Designing a nanobody against a DUF5348 domain-containing protein

The target is a DUF5348 domain-containing protein from Ktedonobacteraceae.

Target sequence, possibly a single domain: MINQHEGGLSPGVLRYNTHHHKLQLNGQLLTPEVWIEICVFHRWIPGQVQSDAAGWYLQTRNHIGIRLRAGLTARVYVAQSPSCQETPLP

Starting nanobody, numbered sequentially rather than by an antibody scheme: QVQLQESGGGLVQPGGSLRLSCAASGSINSKLQVGWYRQAPGKQREPVAISQPHFFEGYAEPVKGRFTISRDNAQNKVYLQMNSLKPEDTAVYYCWLFEGSPFGQSWGQGTQVTVSS

Co-folded model of the target and the binder:
């Protein structure tokens, strides 16, 4: 069953959902193949969410994987790559 | 590379509605992200609505609750239903298609939406 999940395009903070053993962004569970961006050194880095035996990572351009963890500032993928700042936790 | 062509723009009174359509020249399979962006005079182009299949359908705060993105993969079309239009919605609206690896993107030529008395 596909659920329609409406949300904002604003950045959020990745959180770990212990019940589903997945990361979530703005209340949406991340599953393999979804596209997000994470804020690293004031730049949005886009990539596709993936998993392996060690956990979750972001498959970026150039075949570089970046470990995903709770606390990272992230947003859904958008076509613009402006500079970013870490979003304070509410 | 997929070519995109928007239609449905025009002049409309505040409070009115428009439905934008975007025709793709090639197949838009169910995995592709689609979206609408807009650019008002003197401003940078900004995302309005983004749909990532099986994950997310998101809207910029100024349009949330008033605009709805949808798609018809069989007809290779993407839509933006715009209700309760306001003068600040005046902009050129662009259809956008994200093809994934290697981060390919396609943009339409844009359609003008003008909300004015």
């Amino acid at each position: 069953m596909i659920n329609q999940h409406e949300g904002g395009l604003s950045p959020g903070v990745l959180r770990y959902n212990t019940h589903h053993h997945k990361l979530q962004l703005n209340g949406q569970l991340l599953t393999p193949e979804v596209w997000i961006e994470i804020c690293v050194f004031h730049r949005w880095i886009p990539g596709q969410v993936q998993s392996d035996a060690a956990g979750w990572y972001l498959q970026t351009r150039n075949h570089i994987g970046i470990r995903l963890r709770a606390g990272l500032t992230a947003r859904v993928y958008v076509a613009q790559s402006p500079s970013c700042q870490e979003t304070p936790l509410p | 590379q997929v070519q995109l062509q928007e239609s449905g723009g025009g002049l409309v009174q505040p409070g009115g509605s428009l439905r934008l359509s975007c025709a793709a020249s090639g197949s838009i399979n169910s995995k592709l992200q689609v979206g609408w962006y807009r650019q008002a005079p003197g401003k940078q182009r900004e995302p309005v609505a983004i749909s990532q299949p099986h994950f997310f359908e998101g809207y910029a705060e100024p349009v949330k609750g008033r605009f709805t993105i949808s798609r018809d993969n069989a007809q290779n079309k993407v839509y933006l239903q715009m209700n309760s239009l306001k003068p600040e919605d005046t902009a050129v609206y662009y259809c956008w298609l994200f093809e994934g690896s290697p981060f390919g993107q396609s943009w339409g030529q844009g359609t003008q939406v003008t909300v004015s008395s």

All structures and outcomes here are computed predictions, not measurements, and real binding may differ.

The first variant, p.Gln33Tyr/p.Glu57His/p.Gln105Trp, is a large predicted loss against the starting nanobody, our parent sequence for now. In the parent, Glu57 in CDR2 forms backbone hydrogen bonds with target His5 and Gly7, while Gln33 in CDR1 and Gln105 in CDR3 only graze the target. The variant cannot be placed reliably, so its contacts cannot reveal which replacement is responsible.

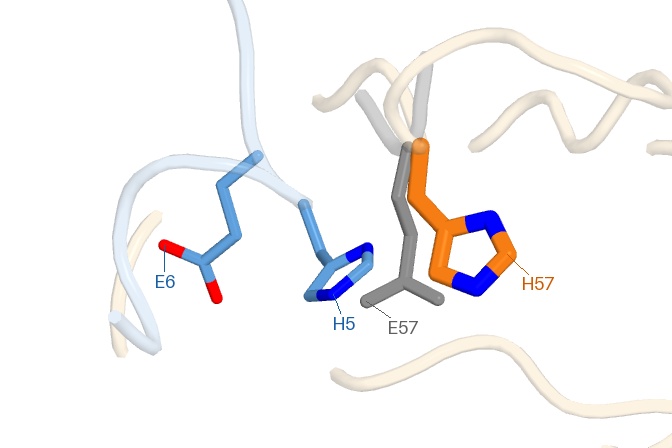
Binder p.Glu57His near target His5 and Glu6, with the old side chain gray, the new one orange and target residues blue. Only one of the repeated predictions is pictured each time, with dashes for its possible hydrogen bonds; the description keeps to bonds found in a majority of the models.

In CDR3, p.Phe98Tyr is disfavored by the calculation. Either ring rests against target Trp35 and Tyr77, but binder Phe55 now loses contact with target Val76. The added hydroxyl may suit this aromatic patch poorly and disturb the fit elsewhere.

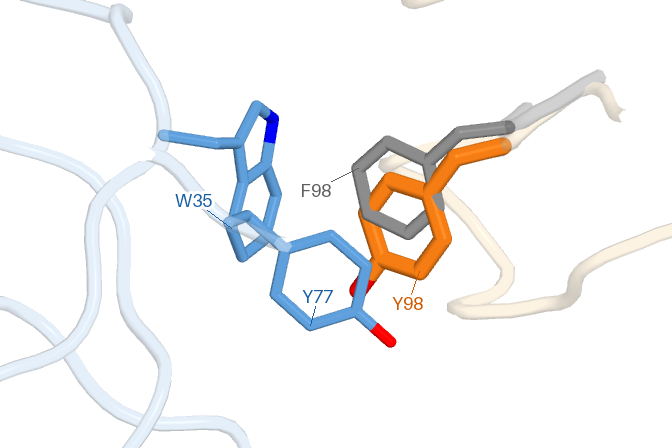
Binder p.Phe98Tyr beside target Trp35 and Tyr77.

Combining p.Gln52Met/p.Trp96Leu/p.Gln105Trp gives a large predicted loss. The parent's Gln52, in CDR2, hydrogen-bonds to the backbone of target Trp35, and its Trp96, in CDR3, covers target Tyr77 and Ala79. Methionine lacks the amide and leucine offers less surface, but with no credible complex to inspect, these are only possible causes.

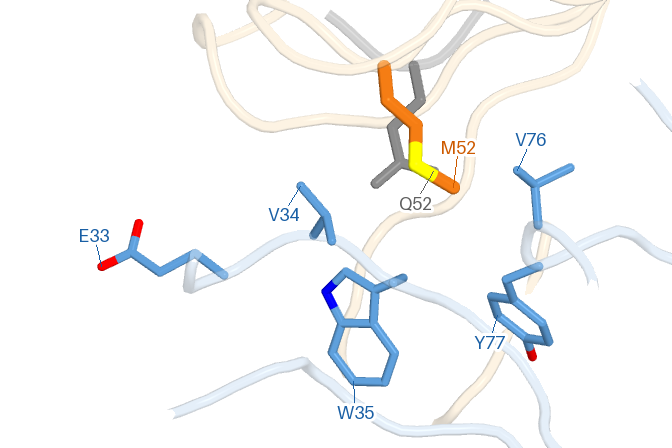
Binder p.Gln52Met among target Glu33, Val34, Trp35, Val76 and Tyr77.

On its own, p.Gln52Trp is a predicted loss. Tryptophan still lies against target Val34 and Trp35 but gives up the hydrogen bond to the latter's backbone, and binder Phe55 separates from target Leu30 and Val76. Extra bulk seems a poor substitute for a well-placed amide.

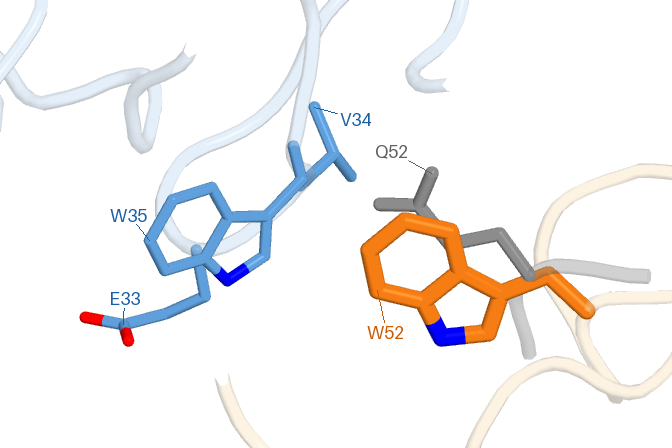
Binder p.Gln52Trp with target Glu33, Val34 and Trp35.

With p.Gln52Asn/p.Tyr59Phe/p.Phe98Leu, the prediction is essentially unchanged, and the parent sequence stays. The shorter amide keeps the bond to target Trp35, and leucine still meets target Trp35 and Tyr77. In CDR2, position 59 leaves target Glu6 and switches its backbone partner from Gly7 to Leu9. The nanobody shifts, gaining a salt bridge from its Lys31 to target Glu33 while shedding much of its Phe55 contact, so the changes may cancel.

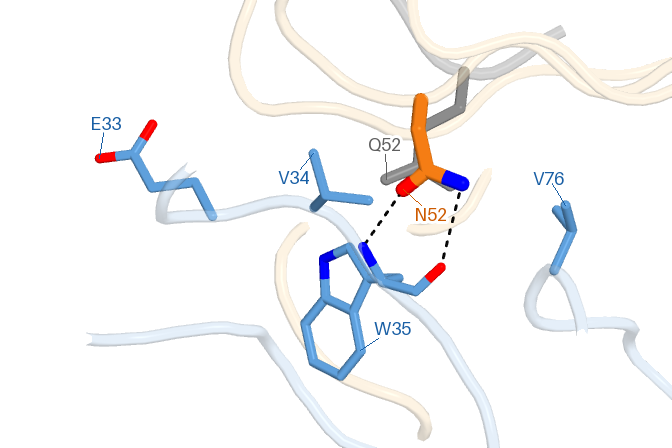
Binder p.Gln52Asn near target Glu33, Val34, Trp35 and Val76.

The variant p.Ile50Pro/p.Phe55Tyr/p.Phe98Gln is disfavored by the calculation. In CDR2, Pro50 keeps target Leu9 and adds Val78, but Tyr55 retains only Val34 of the largely hydrophobic target patch that phenylalanine covers. Binder Gln98 keeps its aromatic neighbors. The backbone bonds from binder Glu57 and Tyr59 to the target's N-terminal loop also vanish, a plausible cost that cannot be assigned to one replacement.

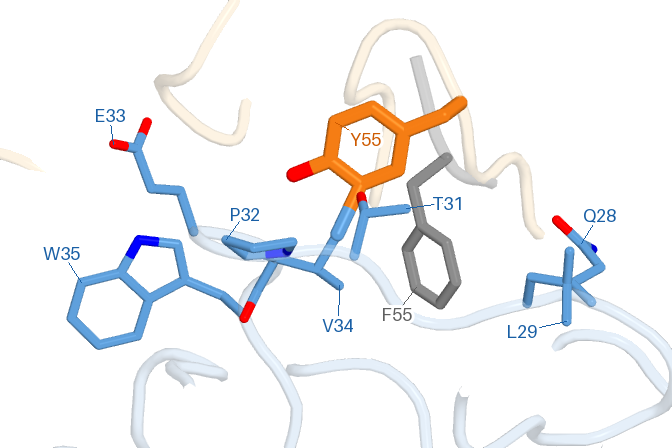
Binder p.Phe55Tyr with target residues including Gln28, Thr31 and Val34.

Next comes p.Tyr59Phe/p.Phe103Leu/p.Gln105His, which is neutral in the calculation and is not kept. In CDR3, Leu103 gives up the ring's contacts with target Trp35, Pro46 and Arg61, while His105 hydrogen-bonds to target Tyr77 and leans on Ala79, perhaps compensating. Binder Phe59 keeps the backbone bond to target Gly7.

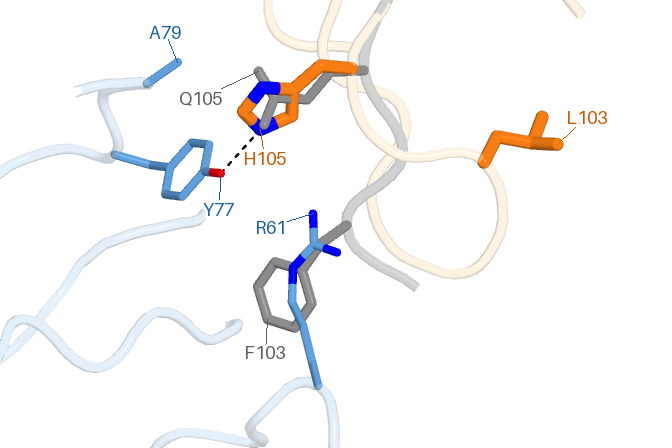
Binder p.Phe103Leu/p.Gln105His near target Arg61, Tyr77 and Ala79, with the old binder overlaid on the new pose.

For p.Gln33Trp/p.His54Tyr/p.Phe56Ile, the result is a large predicted loss. In the parent's CDR2, His54 has no lasting partner, while Phe56 sits against target Leu9, Gln28 and Val76. Removing that ring or crowding binder position 33 could hurt, but the model finds no dependable arrangement to test either idea.

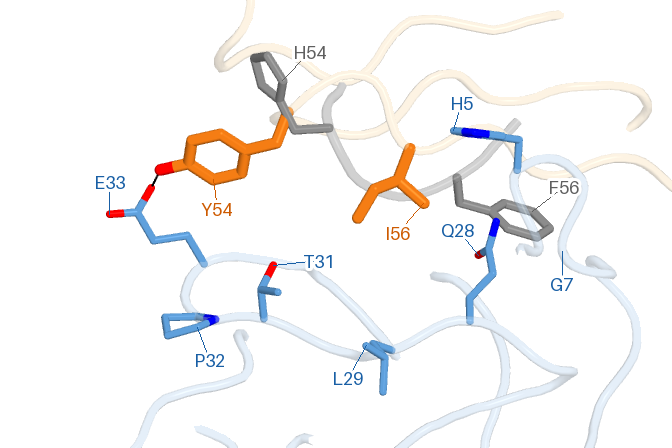
Binder p.His54Tyr/p.Phe56Ile with target residues including His5, Gln28 and Glu33.

The variant p.Phe55Asn/p.Glu57Ile/p.Gly100Pro is a predicted gain and becomes the parent sequence. Binder Asn55 surrenders the ring's broad contact, though neighboring Phe56 picks up target Leu30. The Ile57 backbone keeps its bond to target Gly7 and trades His5 for Gln28. In CDR3, Pro100 settles against target Trp35, which glycine only brushes, and may stiffen the loop. Binder Lys31 also forms a salt bridge with target Glu33. No single replacement can take the credit.

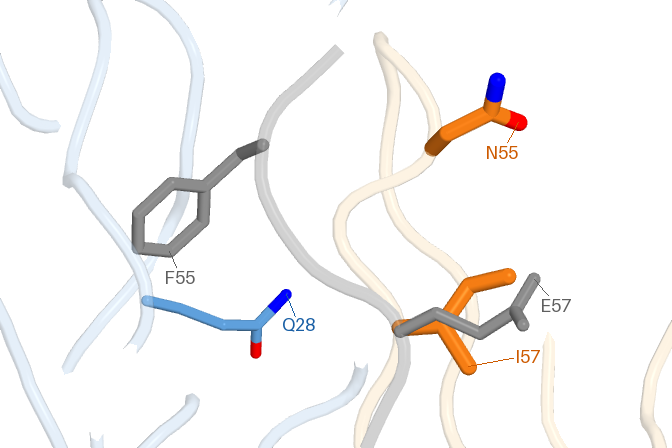
Binder p.Phe55Asn/p.Glu57Ile near target Gln28, with the old binder overlaid on the new pose.

Against this parent, p.Lys31Asp/p.Gly58Leu/p.Tyr59Leu is strongly disfavored by the calculation. In CDR1, Asp31 puts a negative charge beside target Glu33 where the parent has a salt bridge, a likely penalty. Binder Leu58 gains contact with target Gly7, Leu9 and Val76, but the backbone bonds from binder positions 57 and 59 to target Gln28 and Leu9 disappear, so charge may not be the whole explanation.

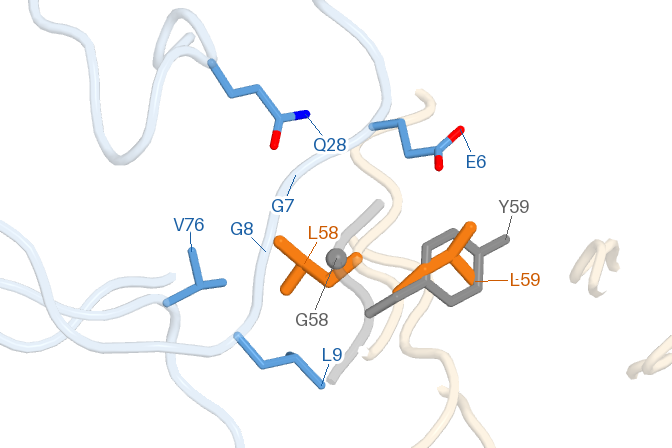
Binder p.Gly58Leu/p.Tyr59Leu with target Glu6 through Leu9, Gln28 and Val76.

The single CDR2 replacement p.Gly58Asn is favored by the calculation and carried forward. Where glycine hardly reaches the target, asparagine nestles against target Gly7, Leu9 and Val76 and hydrogen-bonds to Gln28 and the Gly8 backbone. It appears to fill unused space. Framework Pro47 also gains contact with target Gln80.

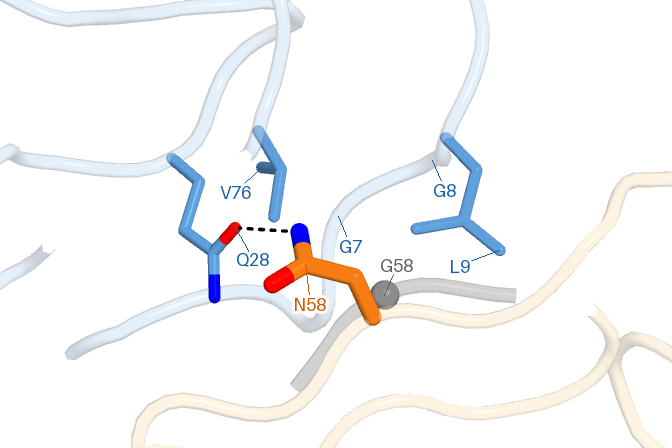
Binder p.Gly58Asn among target Gly7, Gly8, Leu9, Gln28 and Val76.

With p.Ile57His/p.Tyr59Ser/p.Phe103Leu, there is no appreciable predicted change, so the parent sequence stands. Binder positions 57 and 59 keep their backbone bonds despite very different side chains, and Ser59 adds hydrogen bonding to target Glu6. Binder Leu103 holds on to target Arg61 but loses Trp35 and Tyr77, possibly offsetting that addition.

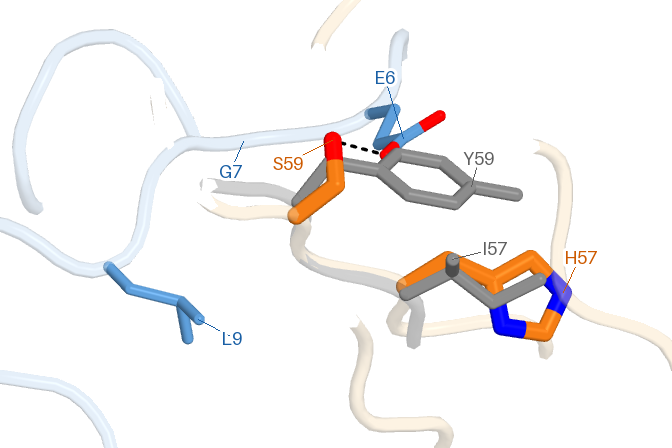
Binder p.Ile57His/p.Tyr59Ser beside target Glu6, Gly7 and Leu9.

Introducing p.Ile50Leu/p.Phe56Leu/p.Asn58Arg brings a large predicted loss. Binder Leu50 still meets target Leu9, and Arg58 reaches as far as the backbone of target Leu25. However, Leu56 only skims the target, whereas phenylalanine rests on Gln28, Leu30 and Val34, and binder Gln52 loses its close fit to target Val34 and Trp35. The long arginine, the missing ring or both may unseat CDR2.

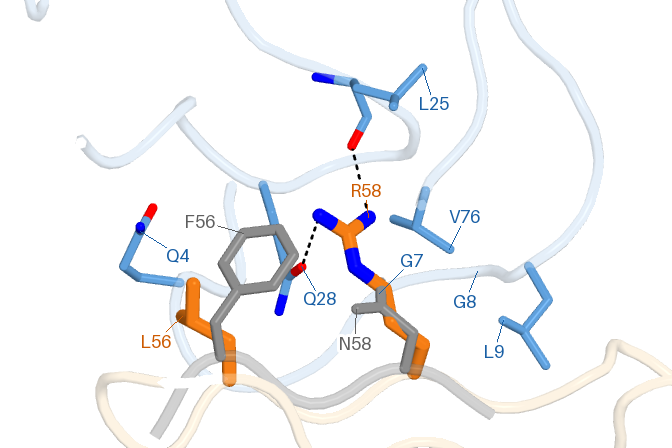
Binder p.Phe56Leu/p.Asn58Arg with target residues including Leu9, Leu25, Gln28 and Val76.

In CDR1, p.Leu32Asn leaves the prediction about level and is not adopted. Neither side chain makes lasting contact with the target, which is consistent with that result.

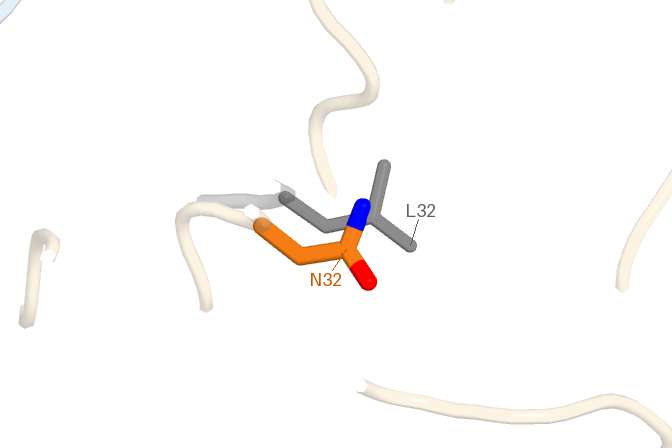
Binder p.Leu32Asn, with no target residue close enough to show.

The combination p.Gln33Phe/p.Gln52Tyr/p.His54Leu is strongly disfavored by the calculation. These replacements remove the side chains that hydrogen-bond to target Trp35 and Glu33, from binder positions 52 and 54 respectively, and again put a ring at position 33. Lost polar contacts and crowding are both plausible, but the modelled complex is too uncertain to distinguish them.

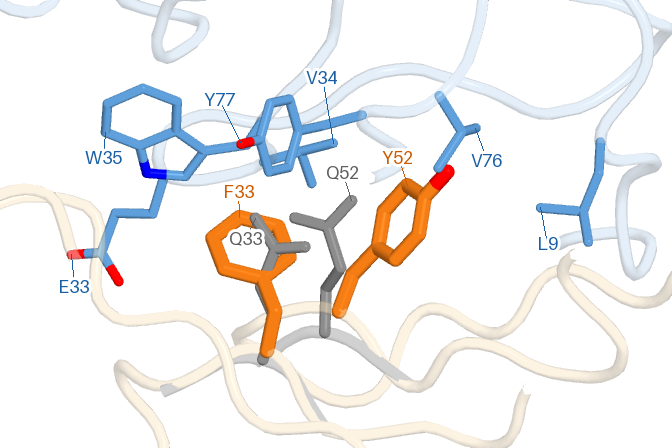
Binder p.Gln33Phe/p.Gln52Tyr overlaid on the parent's pose, near target residues including Val34, Trp35 and Tyr77.

With p.Gln33Pro/p.His54Ser/p.Glu99Ser comes a predicted gain, and all three enter the parent sequence. Binder Pro33 sits against target Trp35, which glutamine only grazes. Ser54 gives up the hydrogen bond to target Glu33, and CDR3 position 99 has no stable partner before or after. Elsewhere, binder Phe103 reaches target Pro46, and binder Gln105 engages target Tyr77 and Ala79. The replacements may together seat CDR3 better, though their separate effects are unknown.

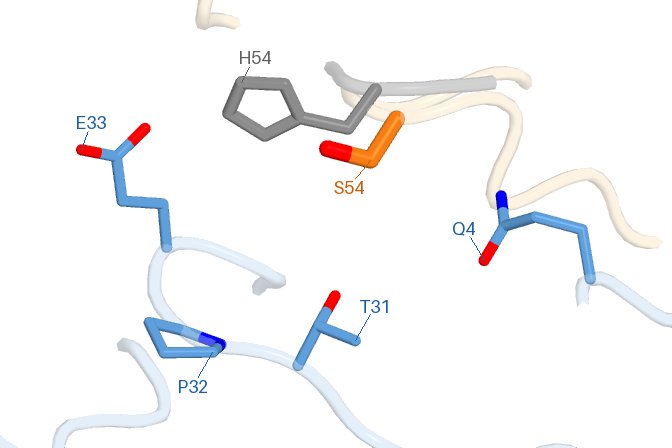
Binder p.His54Ser near target Gln4, Thr31, Pro32 and Glu33.

The CDR2 replacement p.Asn55Gly is neutral in the calculation and is left out. Asparagine has no consistent target contact here, and glycine merely brushes target His5, so there seems little to lose.

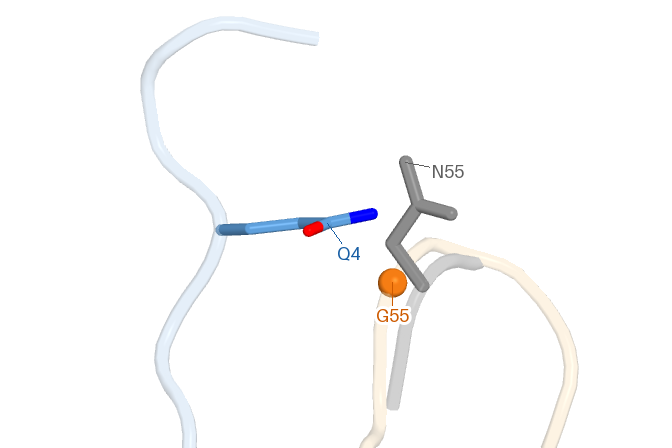
Binder p.Asn55Gly near target Gln4.

For p.Asn58Ser, the prediction hardly moves, and Asn58 stays. Serine keeps the contact with target Leu9 but neither hydrogen bond, while the backbone of framework Arg45 gains a bond to target Gln80. Asparagine's advantage over glycine may therefore owe more to a small side chain meeting Leu9 than to its particular hydrogen bonds.

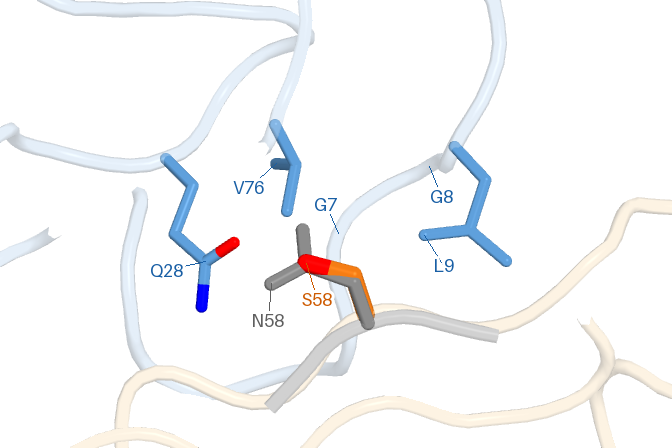
Binder p.Asn58Ser among target Gly7, Gly8, Leu9, Gln28 and Val76.

The best design overall carries p.Gln33Pro/p.His54Ser/p.Phe55Asn/p.Glu57Ile/p.Gly58Asn/p.Glu99Ser/p.Gly100Pro. It is a large predicted gain over the start, with a confidently modelled interface.

Final sequence: QVQLQESGGGLVQPGGSLRLSCAASGSINSKLPVGWYRQAPGKQREPVAISQPSNFINYAEPVKGRFTISRDNAQNKVYLQMNSLKPEDTAVYYCWLFSPSPFGQSWGQGTQVTVSS

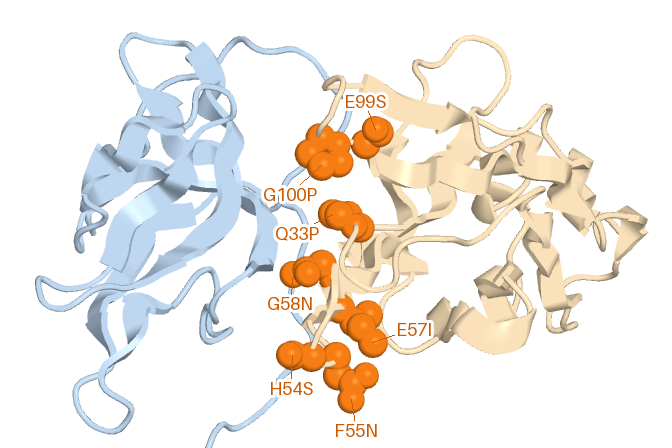
The final complex, with the target pale blue, the binder pale orange and side chains that differ from the start as orange spheres.

The predictions favor a binder that holds both the target's N-terminal loop and the strand around target Trp35. Along the loop, binder positions 57 and 59 bond through their backbones to target Gly7, Leu9 and Gln28 and accept varied side chains. Between them, a small polar residue, asparagine or serine, suits position 58. Nearby, the best design keeps Phe56 against target Leu30, Val34 and Val76, but does without a ring at position 55.

Around target Trp35, the favored pattern is an amide at binder position 52, a nonpolar side chain at 98, and compact prolines at 33 and 100, although neither proline is tested alone. Binder Lys31 complements target Glu33. Binder Trp96, Phe103 and Gln105, with framework Tyr37 and Trp107, cover the target's Tyr77 and Ala79 region, while binder Pro47 and Ile50 lie against target Leu9.

The predictions argue most directly against tryptophan at binder position 52 and tyrosine at 98. On the weaker evidence of combined replacements, they also favor avoiding aromatic rings at 33, a negative charge at 31, leucine or arginine at 58, tryptophan at 105 and loss of the ring at 56.